Mutating an antibody against RnfH

The target was RnfH, a small protein from Pseudomonadota. Its binding site lay mainly along beta strands, bordered by loops and part of a helix.

Target sequence: MKIGVVYALPSRQSWLSIDVPEGTTVKEAIQKSGILNQFPEIDLETQKVGIFGKAAALDAVVEEGARIEIYRPITVDPKTVKRRAAPEAPAAGGTES

Starting antibody Fv: VH: QVQLQESGPGLVKPSETLSLTCTVSGFSIKGDFWHWVRQAPGKGLEWLGVIDSRGGAEYNTPFTSRLTISVDTSKNQFSLKLSSVTAADTAVYYCARDGTQYFDHWGQGTLVTVSS VL: EIVLTQSPDFQSVTPKEKVTITCRASQSVYNILHWYQQKPDQSPKLLIKHATQSVSGIPSRFSGSGSGTDFTLTINSLEAEDAATYYCQQGVNGTWTFGQGTKLEIK

This is the structural model for those sequences.
């Protein structure tokens, strides 16, 4: 069955589509998508996920055509919030893909 | 037999809104993801955006302020609206089905000309 | 943005010969690189998916190779009907982009 995995970044769109077996969980789908390899900063222990804009548990079973959303962390580091000091804010997640 | 068919006006005036509909037949629009792609005459292909069956959409960055994609599952259709068009928006517009990060089915394409 | 650069832009080819078209990505796209054929006044047609995977209904003379940043489409024993424009496409991170195209014409 086809599903989507999205990681919302300010500067780019990240919609991956994959085929998974029926009975696949949210966590398994995210792992199968390869999105964790592309964005090693994602930590499913601390970051929330959703399906169609609603919060979802990692062990929830996904339905065909579901769009799994991984939200950015709500952690504030005082050093990373000083955007006025860097014009293009290269320190705030400033690694390229 | 699975088919995608674009429809809409072939001529749009500058500053107006380009509006197209893709009708899907032979399979359900539910459970899948749907794309718009365009091609200016003599030029390459440009991805515009994608939508799921519940209306969640993502757009190519240059189009985020002007582009709206919508879906009507009861009619098995999805649609495109591109506002404030210029001559640069003259292109053949394709609808396409998502095939897991590629496009496995394409509509025939429809030429939209932006001209006074 | 991931930029795909194809080579050559244009090639005049003889039937029965082997043809190679390259696609270079500005950063790794892993194996998420696909090839399309487009004939004049037609929609693109998928030839190869995920760099190397065959597509049902596509002649076996079409094959793909590569990973990461460097990819090749090969046409073994070119047919006259293969005169078309060829595009590579990547879908990494939802940043769906195409190469500029390679036009093949028959001598």
């Amino acid at each position: 069955m086809k599903i989507g995995v999205v990681y919302a970044l300010p500067s780019r769109q990240s919609w991956l589509s994959i085929d998974v077996p029926e009975g696949t969980t949210v966590k398994e789908a995210i792992q199968k998508s390869g999105i964790l390899n592309q964005f090693p900063e994602i930590d499913l222990e601390t970051q929330k996920v959703g399906i169609f804009g609603k919060a979802a548990a990692l062990d929830a079973v996904v339905e065909e055509g579901a769009r799994i959303e991984i939200y950015r962390p709500i952690t504030v580091d005082p050093k990373t919030v000083k955007r006025r000091a860097a014009p293009e804010a290269p320190a705030a997640g400033g690694t390229e893909s | 037999q699975v088919q995608l068919q674009e429809s809409g006006p072939g001529l749009v005036k500058p500053s107006e809104t380009l509006s197209l509909t893709c009708t899907v037949s032979g399979f359900s629009i539910k459970g899948d993801f749907w794309h718009w792609v365009r091609q200016a005459p003599g030029k390459g292909l440009e991805w515009l955006g994608v939508i799921d069956s519940r209306g969640g959409a993502e757009y190519n960055t240059p189009f985020t302020s002007r582009l709206t994609i919508s879906v009507d599952t009861s009619k098995n259709q999805f649609s495109l609206k591109l506002s404030s068009v210029t001559a640069a928006d003259t292109a053949v517009y394709y609808c396409a089905r998502d095939g897991t990060q590629y496009f496995d089915h394409w509509g025939q394409g429809t030429l939209v000309t932006v001209s006074s | 943005e991931i930029v795909l650069t194809q080579s050559p832009d244009f090639q005049s080819v003889t039937p029965k010969e082997k043809v190679t078209i390259t696609c270079r990505a500005s950063q790794s796209v892993y194996n998420i690189l696909h090839w399309y054929q487009q004939k004049p006044d037609q929609s693109p047609k998928l030839l190869i998916k995920h760099a190397t995977q065959s597509v049902s209904g596509i002649p076996s003379r079409f094959s793909g190779s590569g990973s990461g940043t460097d990819f090749t489409l090969t046409i073994n024993s070119l047919e006259a009907e293969d005169a078309a424009t060829y595009y590579c496409q990547q879908g990494v991170n939802g940043t769906w982009t195409f190469g500029q195209g390679t036009k093949l014409e028959i001598k």

All structures and binding changes were computed by modelling the interface, not measured. Numbering is sequential along each chain. Antibody residues are marked HC (heavy chain) or LC (light chain), and unmarked residues belong to the target.

At the outset, HC Phe33 lay across Lys2, Ile3, Gly4, Trp15, Ser17 and Gly65. HC Asp32 formed a salt bridge with Lys2, as did HC Asp52 and HC Glu58 with Arg67. Each trial altered the parent sequence, meaning the best design so far.

1. With phenylalanine in place of HC Asp52, asparagine in place of HC Tyr59 and phenylalanine in place of HC Gly99, predicted affinity fell steeply. The variant could not be placed reliably. Losing the aspartate's salt bridge to Arg67 may have mattered, since the other mutated residues had only grazed the target.

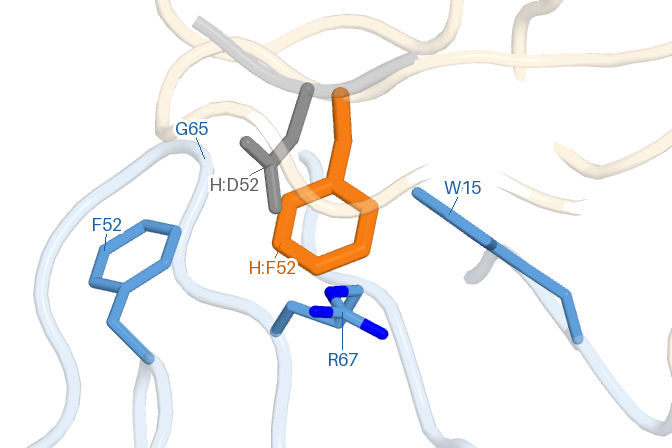
Phenylalanine (orange) in place of HC Asp52 (gray), overlaid on the parent pose near target Trp15, Phe52 and Arg67 (blue). Only one of the repeated predictions is pictured each time, with dashes for its possible hydrogen bonds; the text follows the consensus of the predictions, so the two can differ.

2. The binder bearing leucine in place of HC Glu58 and phenylalanine in place of LC Val92 was predicted to stick better than the parent sequence. Leucine gave up the Arg67 salt bridge but rested against Gln13 as well as Trp15. Phenylalanine reached Gln38, whereas valine had only brushed Leu16. Added packing apparently outweighed the lost charge pair, and both mutations were carried forward.

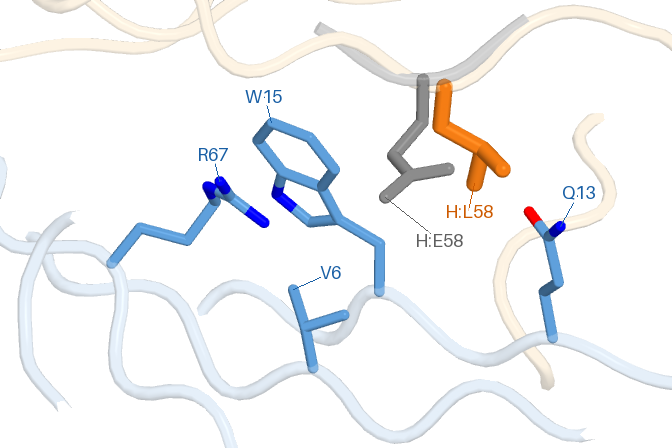
Leucine in place of HC Glu58, near target Gln13, Trp15 and Arg67.

3. With glutamine in place of HC Arg54 and leucine in place of HC Gly56, binding was likely to be far poorer. No dependable complex emerged. In CDR-H2, arginine had leaned on Phe52, and the glycine beside Trp15 and Arg67 perhaps left little room for bulk.

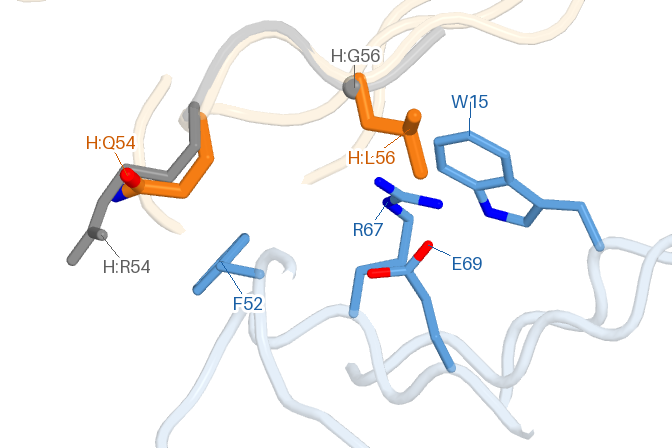
Glutamine in place of HC Arg54 and leucine in place of HC Gly56, overlaid on the parent pose near target Trp15, Phe52 and Arg67.

4. The affinity of the variant with methionine in place of HC Phe33 and asparagine in place of LC Gly94 probably sank far below the parent's. Its placement was uncertain. Flexible methionine may have been a poor substitute for a flat ring across the strands, or asparagine may have crowded the stretch from Gln13 to Leu16.

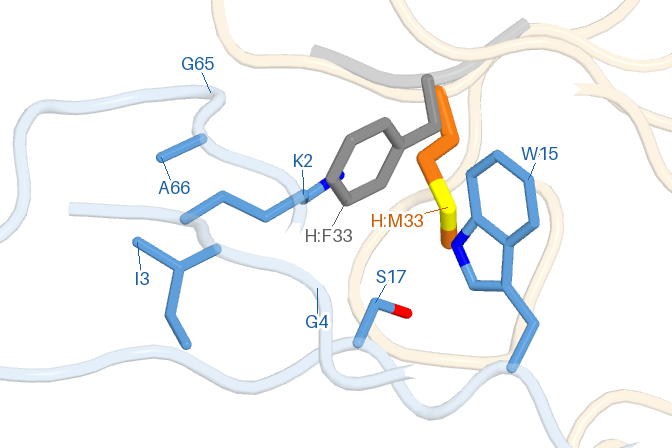
Methionine in place of HC Phe33, overlaid on the parent pose near target Gly4, Trp15 and Ser17.

5. Putting glutamate in place of HC Gly56, leucine in place of HC Phe103 and aspartate in place of LC Asn93 was expected to make binding much weaker. Glutamate gained a salt bridge to Arg67 and LC Tyr30 met Asn37, but HC Asp52 lost Phe52 and LC Trp96 lost Trp15. LC position 93 stayed peripheral, and HC position 103 made no lasting contact either way. The lost packing seemingly cost more than the new contacts repaid.

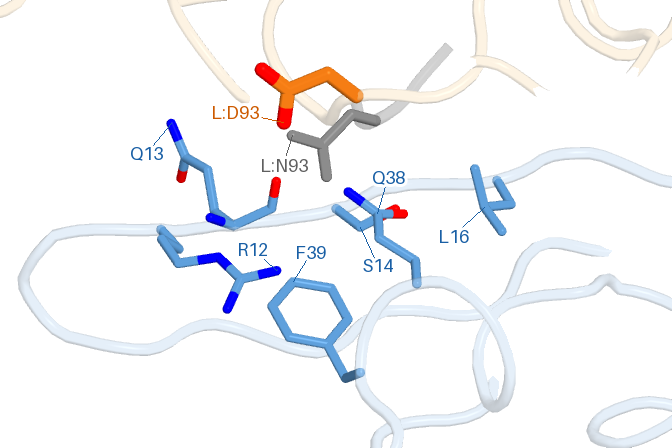
Aspartate in place of LC Asn93, near target Gln13 and Gln38.

6. Where isoleucine stood in place of HC Ala57 and aspartate in place of LC Asn93, predicted affinity dropped. Isoleucine, like alanine, only skimmed Trp15. Aspartate settled against Arg12, but HC Asp52 again lost Phe52, a possible reason for the decline.

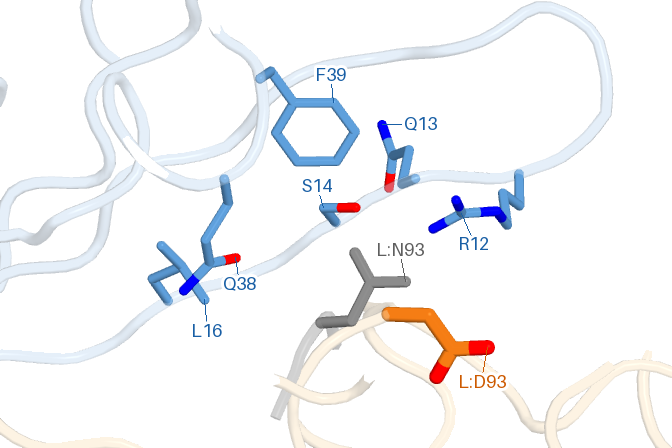
Aspartate in place of LC Asn93, near target Arg12, Gln13 and Ser14.

7. The binder bearing methionine in place of HC Phe33, alanine in place of HC Asp52 and valine in place of HC Leu58 was predicted to stick far worse. Its orientation was unresolved. All the original side chains had touched Trp15, so the mutations plausibly uncovered that ring while also removing the Arg67 salt bridge.

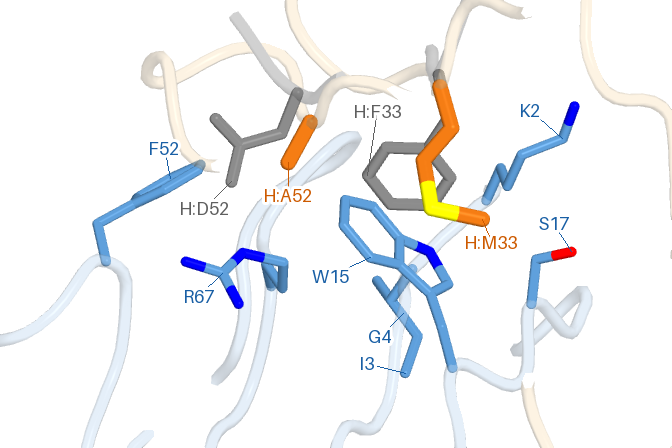
Methionine in place of HC Phe33 and alanine in place of HC Asp52, overlaid on the parent pose near target Trp15 and Arg67.

8. With proline in place of HC Gly31, tryptophan in place of HC Asp32 and threonine in place of HC Phe33, binding was likely to be much poorer. No trustworthy pose resulted. CDR-H1 had lost both its acid for Lys2 and its broadly contacting phenyl ring, and either loss could have contributed.

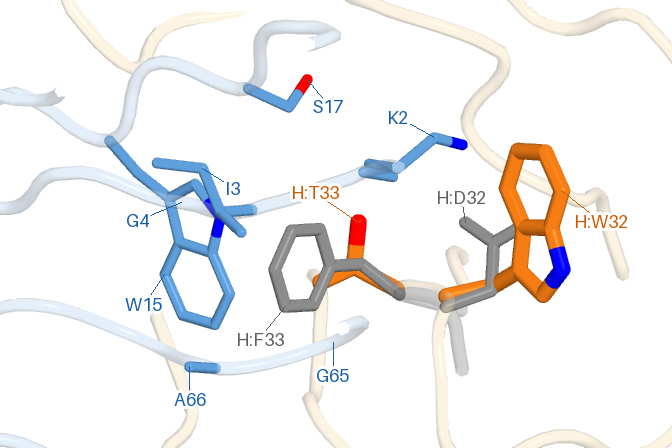
Threonine in place of HC Phe33 and tryptophan in place of HC Asp32, overlaid on the parent pose near target Lys2 and Trp15.

9. With glutamate in place of HC Asp98 and proline in place of LC Gly94, affinity probably fell far below the parent's. The aspartate had paired with Lys2 and hydrogen-bonded to Ser17, while the glycine had run alongside Trp15. A longer acid or a stiffer backbone might have spoiled the fit, but the modelled complex was too uncertain to tell.

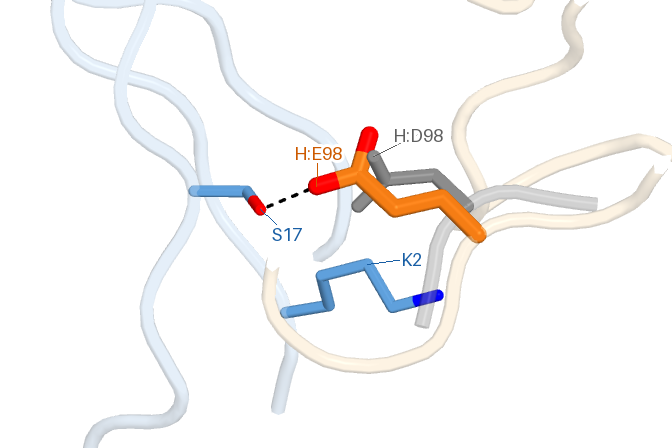
Glutamate in place of HC Asp98, near target Lys2 and Ser17.

10. Introducing alanine in place of HC Phe33, tryptophan in place of HC Ser53 and tyrosine in place of HC Arg54 was expected to weaken binding greatly. No clear binding mode appeared. New aromatics near Phe52 seemingly could not replace the ring across the strands, and may themselves have fitted badly.

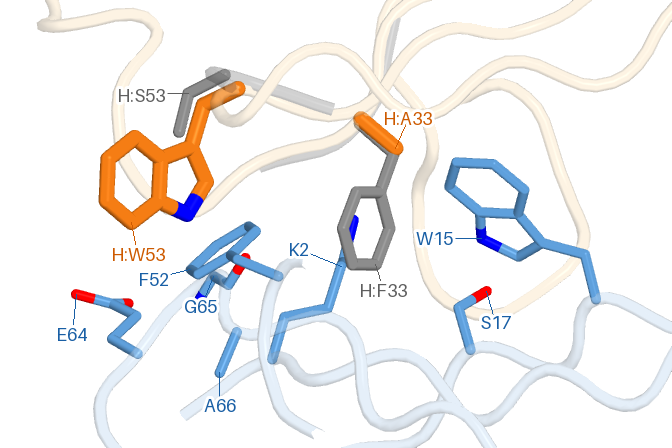
Alanine in place of HC Phe33 and tryptophan in place of HC Ser53, overlaid on the parent pose near target Trp15 and Phe52.

11. Where arginine stood in place of HC Leu58 and aspartate in place of LC Asn93, computed affinity declined. Arginine kept leucine's contacts and hydrogen-bonded to Gln13, but brought a positive charge close to Arg67, suggesting repulsion. The pose shifted, and the aspartate made only glancing contact.

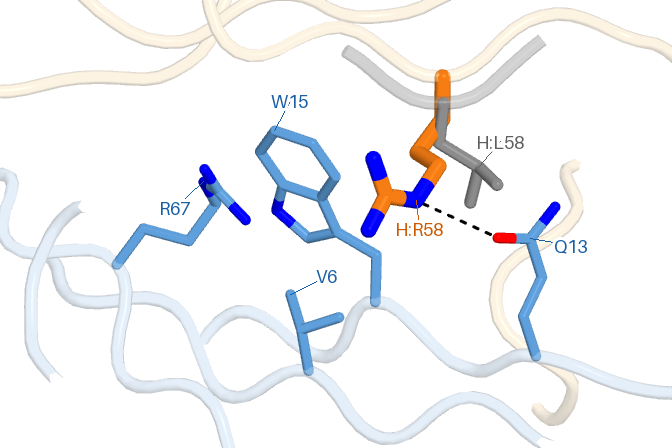
Arginine in place of HC Leu58, near target Gln13, Trp15 and Arg67.

12. The binder bearing serine in place of HC Gly31 and aspartate in place of LC Asn93 was predicted to stick better than the parent sequence. Faint contacts became definite: serine sat against Glu64, and aspartate made a backbone hydrogen bond with Ser14. HC Phe33 also reached Ala66. Both mutations were kept, although the aspartate's presence in earlier losing variants left its own contribution unclear.

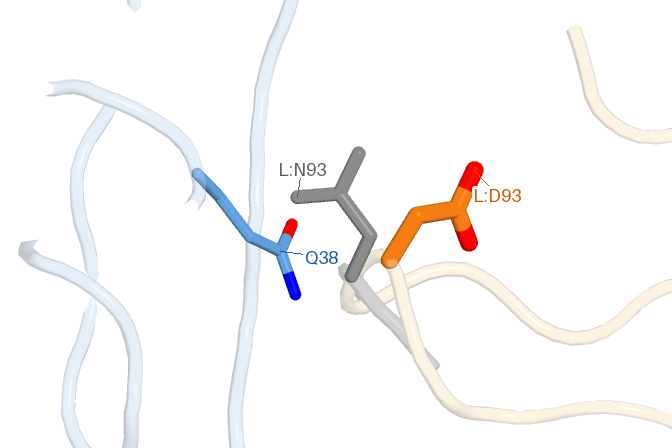
Aspartate in place of LC Asn93 near target Gln38, with the parent overlaid on the new pose.

13. With phenylalanine in place of HC Ser53, tryptophan in place of HC Arg54 and glutamate in place of HC Gly56, binding was likely to be far poorer. The antibody could not be positioned with confidence. This loop had faced Phe52, Trp15 and Arg67, and the added bulk may have overfilled that space.

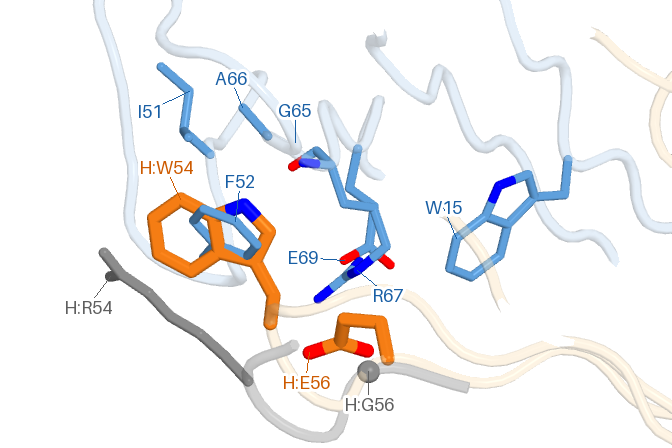
Glutamate in place of HC Gly56 and tryptophan in place of HC Arg54, overlaid on the parent pose near target Phe52 and Arg67.

14. With glutamate in place of HC Asp52, phenylalanine in place of LC Tyr30 and tyrosine in place of LC Phe92, affinity probably rose above the parent's. Glutamate still lay against Trp15, Phe52 and Arg67, though without the salt bridge. Tyrosine preserved the packing and backbone hydrogen bond with Gln38, LC position 30 had no steady contact, and HC Phe33 lost Ala66. These contacts did not explain the gain. All three mutations were carried forward.

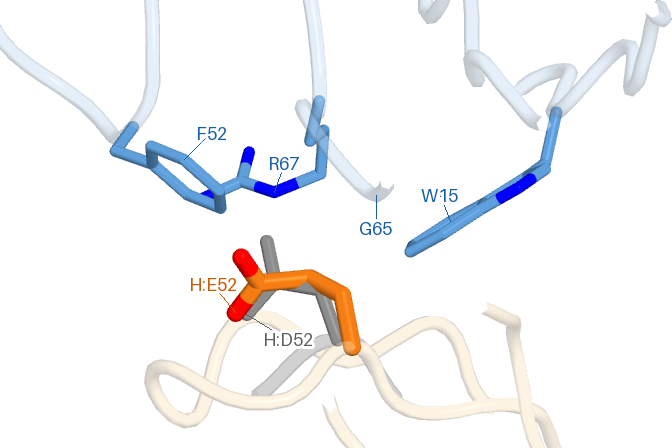
Glutamate in place of HC Asp52, near target Trp15, Phe52 and Arg67.

15. Putting histidine in place of HC Ser31 and aspartate in place of HC Leu58 was expected to make binding much weaker. Histidine lost serine's hydrogen bond to Glu64, and aspartate kept Gln13 but let go of Trp15. LC Gly94 also lost its backbone hydrogen bond with Trp15. These losses apparently outweighed a new contact between HC Thr100 and Asp19.

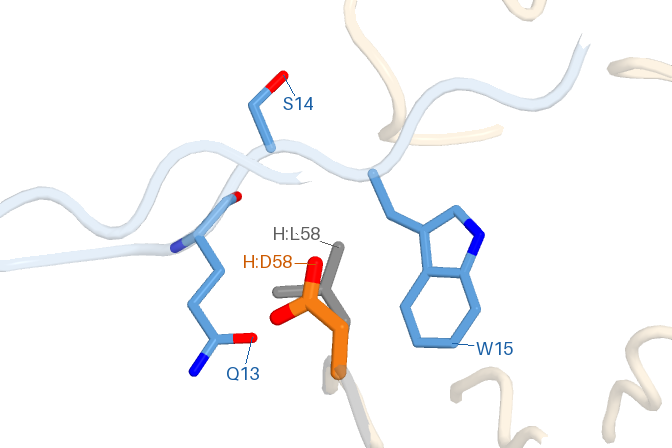
Aspartate in place of HC Leu58 near target Gln13, Ser14 and Trp15, with the parent overlaid on the new pose.

The best design came from trial 14 and was predicted to bind far better than the starting antibody. It carried HC Ser31, HC Glu52, HC Leu58, LC Phe30, LC Tyr92 and LC Asp93.

Final sequence: VH: QVQLQESGPGLVKPSETLSLTCTVSGFSIKSDFWHWVRQAPGKGLEWLGVIESRGGALYNTPFTSRLTISVDTSKNQFSLKLSSVTAADTAVYYCARDGTQYFDHWGQGTLVTVSS VL: EIVLTQSPDFQSVTPKEKVTITCRASQSVFNILHWYQQKPDQSPKLLIKHATQSVSGIPSRFSGSGSGTDFTLTINSLEAEDAATYYCQQGYDGTWTFGQGTKLEIK

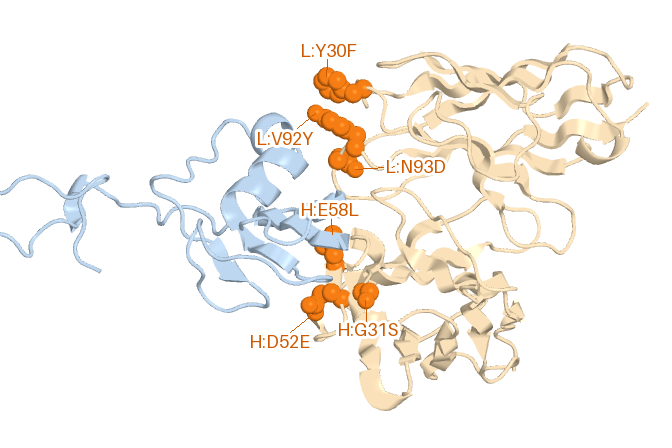
The final complex, with the target pale blue, the antibody pale orange and the mutated side chains as orange spheres.

Because mutations always came in groups, preferences at single positions remained inferences. The predictions favored covering the strands with an aromatic ring at HC position 33 and surrounding Trp15 with HC Val50, HC Glu52, nonpolar HC Leu58 and LC Trp96, while LC Gly94 bonded to its backbone. They also favored retaining the short acids HC Asp32 and HC Asp98 at Lys2, polar HC Thr100 and HC Gln101 along Ser17, and HC Arg54 against Phe52. At the rim, they preferred a small hydrogen-bonding residue at HC position 31 for Glu64 and an aromatic at LC position 92 for Gln38.

They disfavored combinations that replaced HC Phe33 or LC Gly94, enlarged HC Ser53 or HC Gly56, or exchanged HC Leu58 for a charged residue. Overall, close packing around Trp15 and Phe52 appeared to matter more to predicted binding than a salt bridge to Arg67.